Antibody mutations at the surface of a Peptoniphilus cupin domain protein

The surface covered by this antibody Fv comprised β-strands and neighbouring loops of a cupin domain protein from Peptoniphilus, with charged and nonpolar side chains interspersed.

Target sequence: MNFFEYRKESGVELEETIYENGYIKIIRIVSSGETTDFMESSMNEHVFLIQGKARITFENDKEIEMSAGDYILIEKNTRHRVSYTSSEPHCLWHCIYEKV

Starting design: VH: EVQLVESGGGLVQPGGSLRLSCAASGFNLGNHIMNWVRQAPGKGLEWVGEIGVAASPGTTHYAESVKGRFTISRDDSKNSLYLQMNSLKTEDTAVYYCARLYSWIPPRGSPNDYKAPWGQGTTVTVSS VL: DIVMTQTPLSLSVTPGQPASISCKSSQSLELPGGLLLLNWVLQKPGQSPQRLIYEGSKRDSGVPDRFSGSGSGTDFTLKISRVEAEDVGVYYCMQILELPTFGQGTKLEIK

Here is the predicted structure of the unmutated complex.
């Protein structure tokens, strides 16, 4: 699979599972202006922004700006939201969820 | 709401064939490993096989008791899972369930969005 | 294949009394950090199976707190602190470390 090859439909994030077993899930997300409500998980989330620009907002009003090539770990039970995603270029995310 | 509904069960003679269907709703079936599990009358649960995710060449794995006779497939356009059963034996008599057995709660949904659903089951009887 | 062995295979309990079901795996289901790749599944009479406990000890949504799971390595236990009539059915442990396998089941009945 080539992570730069995808078909994005307007207004809807593309989400594809690349790999799954009982304790790891690897996904690709393509976003273009879409944002999220606050969310959290009982899993660690390794977030790679491969293309585009984005912002992640945490409950304590801390914000992290991400550019292509950036990585963050969102530890389990950490409330956060995606508060901005670029549309030119699309944001291309590679996320690894791990149970801990 | 997440739901799995099996169909296609029935009475078949030994050596015959039957195809079971499982329709999924409330989630994208191609993003999950999907399983078939069976239960012979008065017996416990027996894993039959699985099919991997759709984004790369899906892989299938089977219990030794059905390998070479059963084939799992999916149709993403219909969000459906299939079990093709060939060379059926009386030992294959069971209720067949489709299920999502892997526990997965992604951060983007509520904890209740991603249960480990089982269908209601469909009965296969292999008898002369 | 990972073999899952349950004891007892049948259990008869007076309402309000505790129940305990043991499950043993042929190899460790424990990951680094203590995560257990073990689920408990209940099949009530005339119904399809439903998950009760995941990751060894976490209750699924809607499962009463009288159900608790524990264990480590190869030894796991499901406990019901006060059995109620609605708890009748067959309880299975299952592992998801590899291709899924189930224990033989434990039938719970009310005296």
């Amino acid at each position: 699979m080539n992570f730069f090859e995808y078909r994005k439909e307007s207004g809807v994030e593309l989400e594809e599972t690349i790999y799954e077993n009982g304790y790891i899930k690897i996904i690709r997300i393509v976003s273009s202006g879409e944002t999220t409500d606050f969310m959290e998980s009982s899993m660690n989330e390794h977030v790679f922004l491969i293309q585009g620009k984005a912002r992640i907002t945490f409950e304590n009003d801390k914000e992290i700006e991400m550019s292509a090539g950036d990585y963050i770990l969102i530890e389990k039970n950490t409330r956060h939201r995606v508060s901005y995603t670029s549309s030119e270029p699309h944001c291309l995310w590679h996320c690894i969820y791990e149970k801990v | 709401e997440v739901q799995l509904v099996e169909s296609g069960g029935g009475l078949v003679q030994p050596g015959g064939s039957l195809r079971l269907s499982c329709a999924a709703s409330g989630f994208n079936l191609g993003n999950h490993i999907m399983n078939w599990v069976r239960q012979a009358p008065g017996k416990g649960l027996e894993w039959v096989g699985e099919i991997g995710v759709a984004a790369s060449p899906g892989t299938t794995h089977y219990a030794e008791s059905v390998k070479g006779r059963f084939t799992i497939s999916r149709d993403d356009s219909k969000n459906s899972l299939y079990l093709q059963m060939n060379s059926l034996k009386t030992e294959d008599t069971a209720v067949y369930y489709c299920a999502r057995l892997y526990s997965w709660i992604p951060p983007r949904g509520s904890p209740n969005d991603y249960k480990a659903p089982w269908g209601q089951g469909t009965t296969v009887t292999v008898s002369s | 294949d990972i073999v899952m062995t349950q004891t007892p295979l049948s259990l008869s309990v007076t309402p309000g009394q505790p129940a305990s079901i043991s499950c043993k795996s042929s190899q460790s289901l424990e990951l680094p950090g203590g995560l257990l790749l073990l689920n408990w599944v209940l099949q009530k009479p005339g119904q399809s199976p439903q998950r009760l406990i995941y990751e060894g000890s976490k209750r699924d949504s809607g499962v009463p707190d009288r159900f608790s799971g524990s264990g480590s390595g190869t030894d796991f236990t499901l406990k019901i602190s006060r059995v109620e009539a609605e708890d009748v059915g067959v309880y299975y442990c299952m592992q998801i470390l590899e291709l899924p396998t189930f224990g033989q089941g434990t039938k719970l009945e009310i005296k």

All structures were computed rather than measured, and each outcome reflects how a prediction model rated the interface. The prefixes H: and L: mark the binder's heavy and light chains, unprefixed residues belong to the target, and numbering is sequential along each chain.

Initially, CDR-H1 and CDR-H2 lay along Thr17, Ile18 and Glu20, CDR-H3 reached residues including Glu13, Lys25, Met43 and Tyr97, and the light chain met Tyr23, Lys99 and Val100. Each candidate was made from, and compared with, the best design so far, termed the incumbent.

1. With H:W104D and H:P107M, computed binding went down. In CDR-H3, H:Trp104 had rested against Ile24, Lys25, Met43 and Tyr97, and H:Pro107 against Ser41 and Tyr97. The candidate could not be placed reliably, leaving lost aromatic packing and lost proline rigidity as untested explanations.

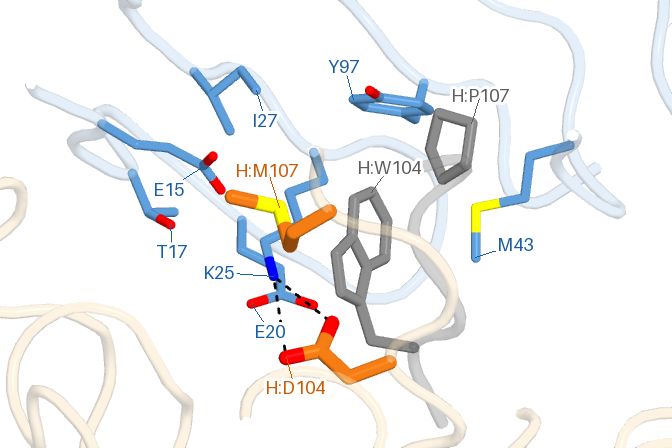
H:W104D and H:P107M near Lys25, Met43 and Tyr97, with old side chains gray, new ones orange and target residues blue. The close-ups each come from a single predicted structure, whose polar contacts are dashed; the text counts only contacts that most of the models share.

2. Pairing H:S103K with H:W104Y lowered computed binding. The backbone of H:Ser103 had hydrogen-bonded to Lys99, but the new arrangement was uncertain. An added lysine may have repelled Lys99, or tyrosine may have covered the tryptophan's site inadequately.

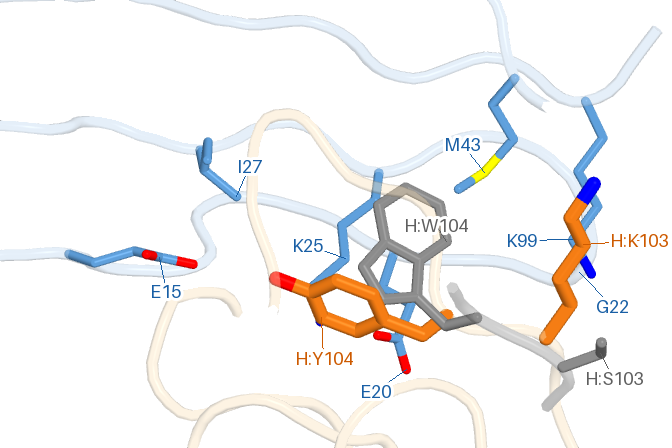
H:S103K and H:W104Y, laid onto the earlier pose, near Lys25, Met43 and Lys99.

3. The single mutation L:L31W sent computed binding down. L:Leu31 in CDR-L1 had leaned on Tyr23. The indole was perhaps too bulky there, although no dependable pose emerged to confirm this.

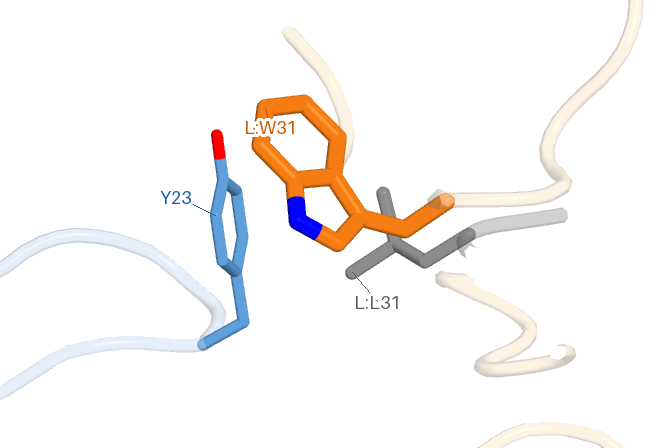
L:L31W beside Tyr23, with the candidate superimposed on the earlier pose.

4. With H:I33T and H:V53T, computed binding rose sharply, and the candidate became the incumbent. H:Thr33 in CDR-H1 kept its backbone hydrogen bond to Glu20 and also bonded to that residue's backbone through its hydroxyl. H:Thr53 in CDR-H2 retained valine's packing against Thr17 and Ile18 while adding hydrogen bonds to their backbones. Threonine probably suited this strand because it preserved a β-branched shape while satisfying exposed peptide groups. Neither mutation could be credited alone.

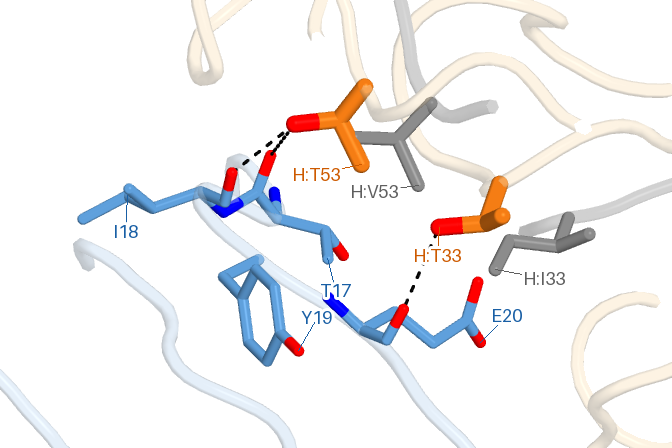
H:I33T and H:V53T along Thr17, Ile18, Tyr19 and Glu20.

5. H:S56I raised computed binding and was carried forward. This CDR-H2 position exchanged a hydrogen bond to the Ile18 backbone for packing against Tyr19, suggesting that nonpolar contact was worth more here. Elsewhere, H:Arg108 gained a salt bridge to Glu15.

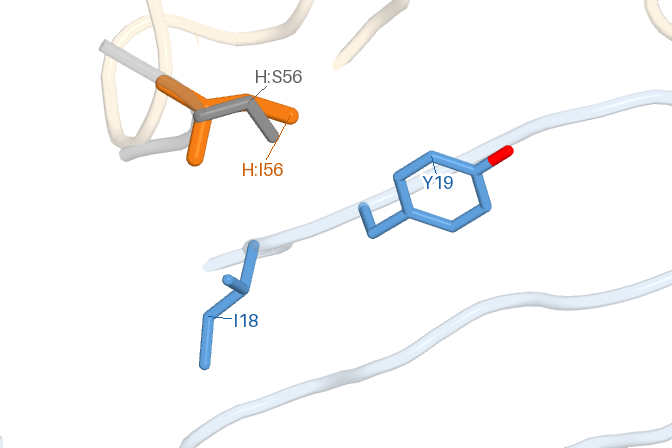
H:S56I next to Ile18 and Tyr19.

6. After H:T53L and H:W104D, computed binding fell steeply. The binder adopted a different pose, with both new residues against Tyr19. Leucine lacked the hydroxyl that had bonded to the strand, and aspartate could not reproduce tryptophan's broad packing, so either loss might have dislodged the Fv.

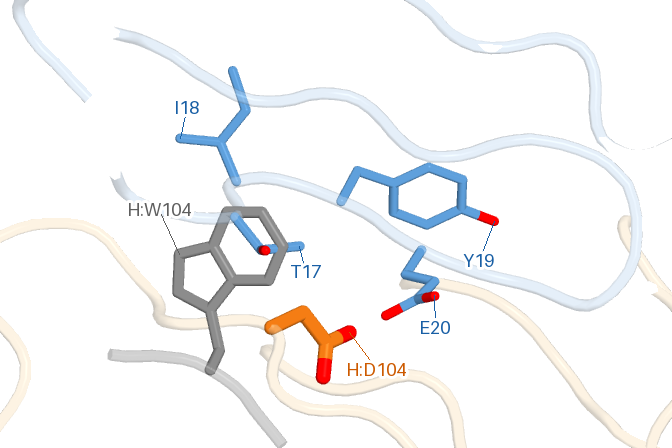
H:W104D near Tyr19 and Glu20, with the old binder laid onto the new pose.

7. Combining H:A55L with L:L36S moved computed binding up, and both were retained. In CDR-H2, H:Leu55 kept alanine's contacts with Met1 and Ile18 and extended to Glu16. L:Leu31 also regained contact with Tyr23. Neither L:Leu36 nor L:Ser36 touched the target consistently, making the longer leucine the simpler explanation, though an indirect effect through CDR-L1 remained possible.

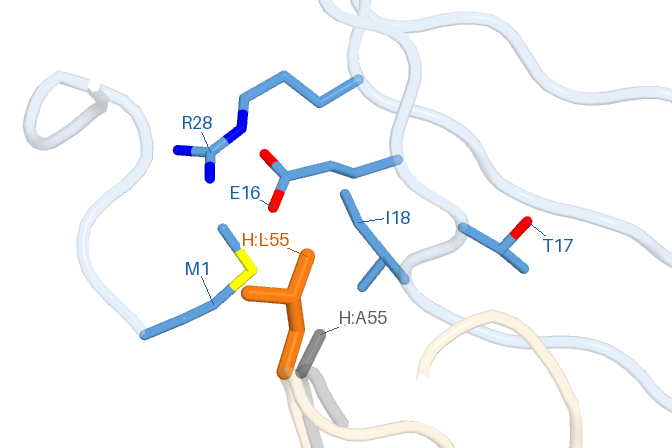
H:A55L among Met1, Glu16 and Ile18.

8. For H:N112S with L:G33N, computed binding declined. The CDR-H3 position made no lasting target contact in either form. In CDR-L1, L:Gly33 had bonded to Val100 backbone to backbone, whereas asparagine engaged it through its side chain. Meanwhile, L:Leu31 lost its packing against Val100 and L:Leu35 against Lys99, suggesting that the added side chain had displaced the loop.

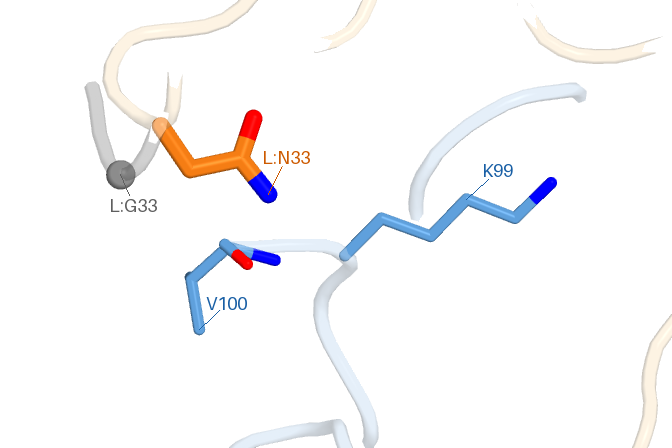
L:G33N beside Lys99 and Val100.

9. H:W104Y and H:R108F together brought a large drop in computed binding. The pose shifted, and H:Tyr104 merely grazed Glu20, losing tryptophan's packing and its hydrogen bond to the Asn21 backbone. H:Arg108 had formed salt bridges with Glu13 and Glu15, whereas uncharged phenylalanine found no stable partner. Both CDR-H3 losses plausibly contributed.

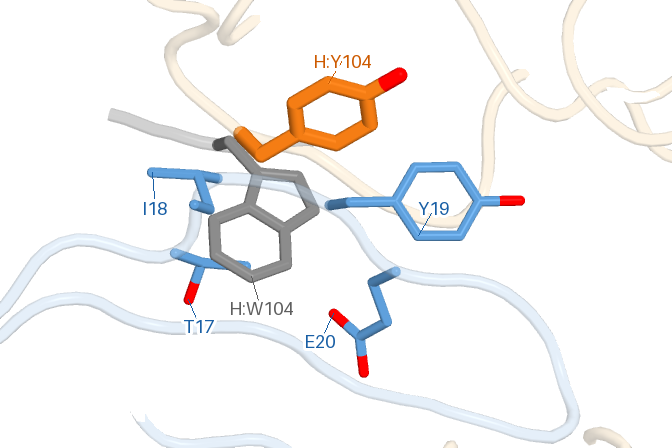
H:W104Y near Tyr19 and Glu20, with the old binder superimposed on the new pose.

10. When L:G33V accompanied L:L97F, computed binding went down. Valine touched Val100 without glycine's backbone hydrogen bond, and L:Leu31 again lost contact with Val100. In CDR-L3, L:Phe97 only brushed Tyr23, against which leucine had packed. The larger side chains apparently fitted less closely.

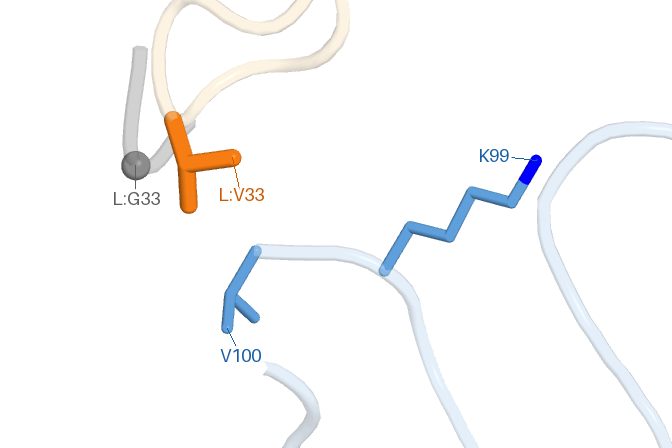
L:G33V next to Lys99 and Val100.

11. The mutations H:H32K and H:W104Y drove computed binding far down. H:His32 in CDR-H1 had made only marginal contact with Glu20, and the candidate's placement was unresolved. Replacing the extensively packed tryptophan seemed the likelier cause, although the lysine could have contributed.

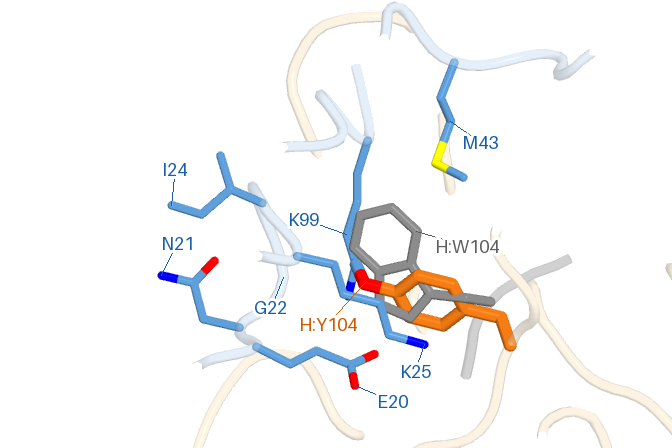
H:W104Y amid Ile24, Lys25, Met43 and Lys99.

12. H:G30S with H:T33I reduced computed binding. H:Ser30 lost glycine's faint contact with Thr17. The return to H:Ile33 removed the side-chain hydrogen bond to the Glu20 backbone, and H:Thr53 ceased packing against Ile18. This agreed with a useful role for the H:Thr33 hydroxyl without isolating it.

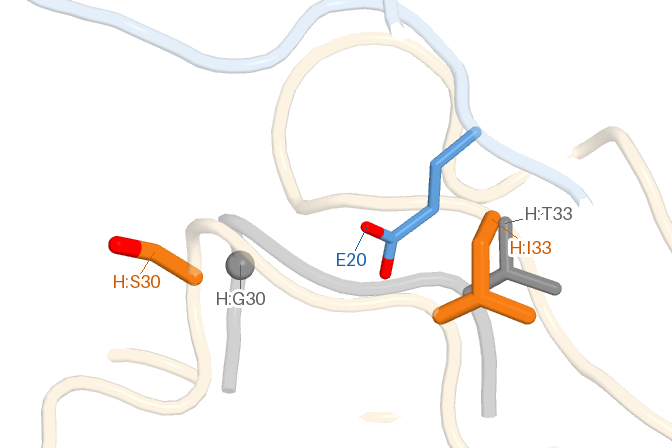
H:G30S and H:T33I shown with Glu20.

13. With L:L31F and L:G33R, computed binding dropped greatly. L:Leu31 had contacted Tyr23, Lys99 and Val100, and L:Gly33 had bonded to the Val100 backbone. In a different pose, phenylalanine met Lys25, Ile27, Met43 and Tyr97, while arginine paired with Glu13. CDR-L1 thus occupied surface previously held by CDR-H3, and its new contacts apparently did not compensate.

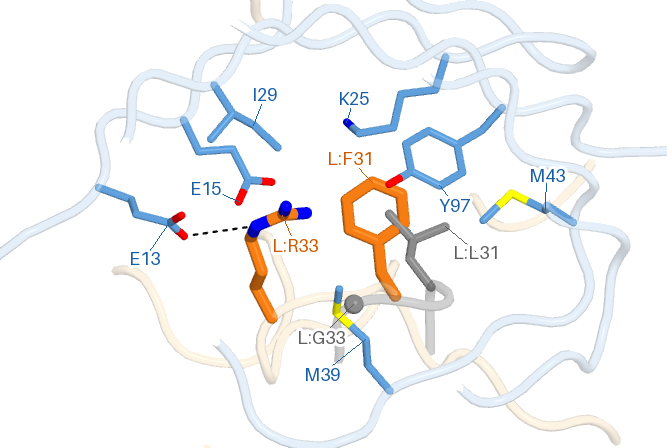
L:L31F and L:G33R near Glu13, Lys25, Met43 and Tyr97, with the old binder laid onto the new pose.

14. Following H:Y114N and L:K58N, computed binding went up, giving a new incumbent. Neither position, in CDR-H3 and CDR-L2 respectively, contacted the target steadily before or after. However, H:Asp113 gained a salt bridge with Lys25, and H:Ser103 a backbone hydrogen bond to Lys99. H:Trp104 switched its hydrogen bond from Asn21 to Glu20 and lost contact with Tyr97. The benefit was presumably indirect, perhaps a resettling of CDR-H3.

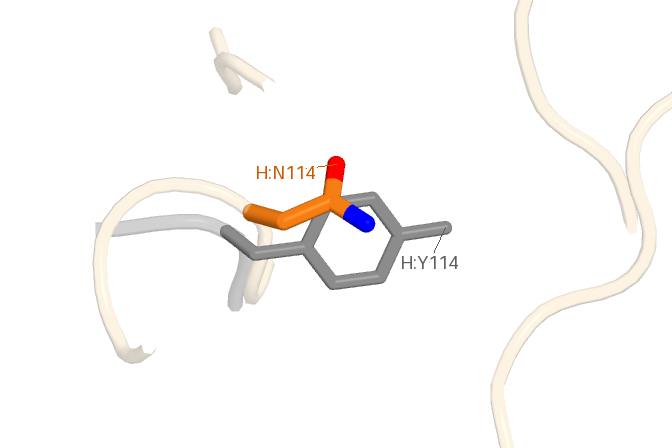
H:Y114N, with no target residue near enough to be drawn.

15. Introducing L:L35A and L:L97Y took computed binding down. L:Ala35 preserved the backbone hydrogen bond to Val100 but lost leucine's packing against Lys99. L:Tyr97, like phenylalanine before it, scarcely reached Tyr23, and H:Trp104 lost its bond to Glu20. Looser light-chain packing was a plausible cause.

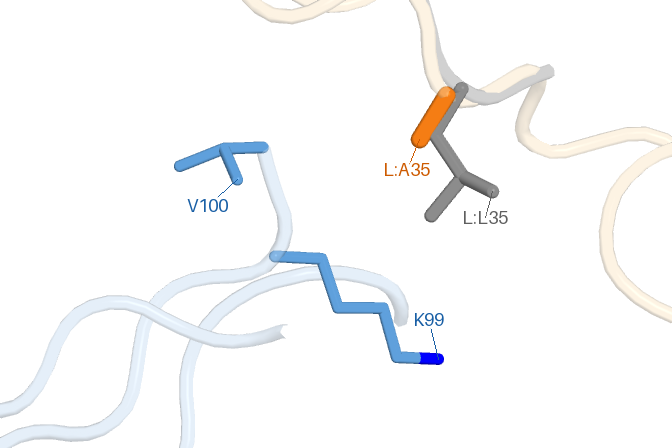
L:L35A alongside Lys99 and Val100.

16. In the candidate bearing H:R108L and L:I96Y, computed binding fell. Leucine gave up arginine's salt bridges to Glu13 and Glu15 and its packing against Ile29, Met39 and Tyr97, keeping only a glancing contact with Glu15. The H:Trp104 bond to Glu20 also disappeared. Because L:Tyr96 in CDR-L3 still touched Gly22, the missing arginine was the more probable cause.

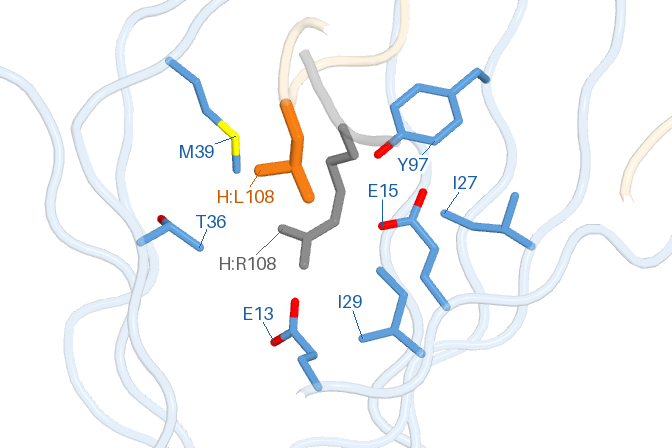
H:R108L near Glu13, Glu15, Ile29 and Met39.

The best design overall was candidate 14, which carried H:I33T, H:V53T, H:A55L, H:S56I, H:Y114N, L:L36S and L:K58N. Its computed binding stood far above that of the starting design, and its interface was predicted with confidence.

Final design: VH: EVQLVESGGGLVQPGGSLRLSCAASGFNLGNHTMNWVRQAPGKGLEWVGEIGTALIPGTTHYAESVKGRFTISRDDSKNSLYLQMNSLKTEDTAVYYCARLYSWIPPRGSPNDNKAPWGQGTTVTVSS VL: DIVMTQTPLSLSVTPGQPASISCKSSQSLELPGGLSLLNWVLQKPGQSPQRLIYEGSNRDSGVPDRFSGSGSGTDFTLKISRVEAEDVGVYYCMQILELPTFGQGTKLEIK

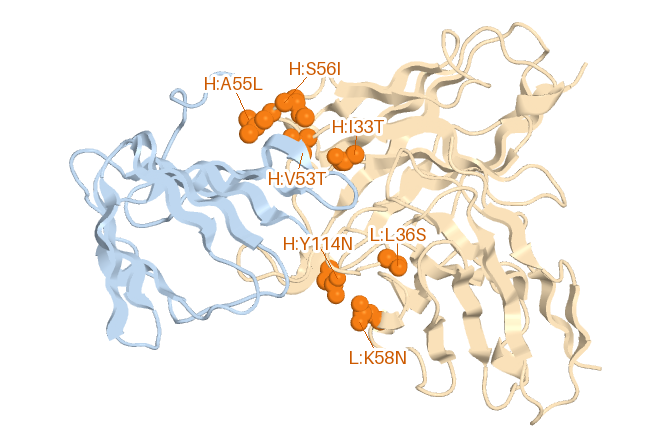
The whole final complex, with the target pale blue, the binder pale orange and side chains that differ from the start as orange spheres.

Along the strand from Glu16 to Glu20, the predictions favored small hydroxyl-bearing side chains that bonded to the target backbone, H:Thr33 and H:Thr53, beside the larger aliphatic H:Leu55 and H:Ile56. In CDR-H3, they favored the broad ring of H:Trp104 against Ile24, Lys25 and Met43, and complementary charges: H:Arg108 for Glu13 and Glu15, and H:Asp113 for Lys25. On the light chain, the preferred arrangement set L:Leu31, L:Leu35 and L:Leu97 around Tyr23, Lys99 and Val100, with L:Gly33 allowing backbone pairing with Val100.

Most of these preferences came from paired mutations, so individual contributions remained uncertain. Within that limit, the predictions argued against aspartate or tyrosine in place of H:Trp104, nonpolar replacements for H:Arg108, aromatic rings in place of L:Leu31 or L:Leu97, shortening L:Leu35, and adding a side chain at L:Gly33.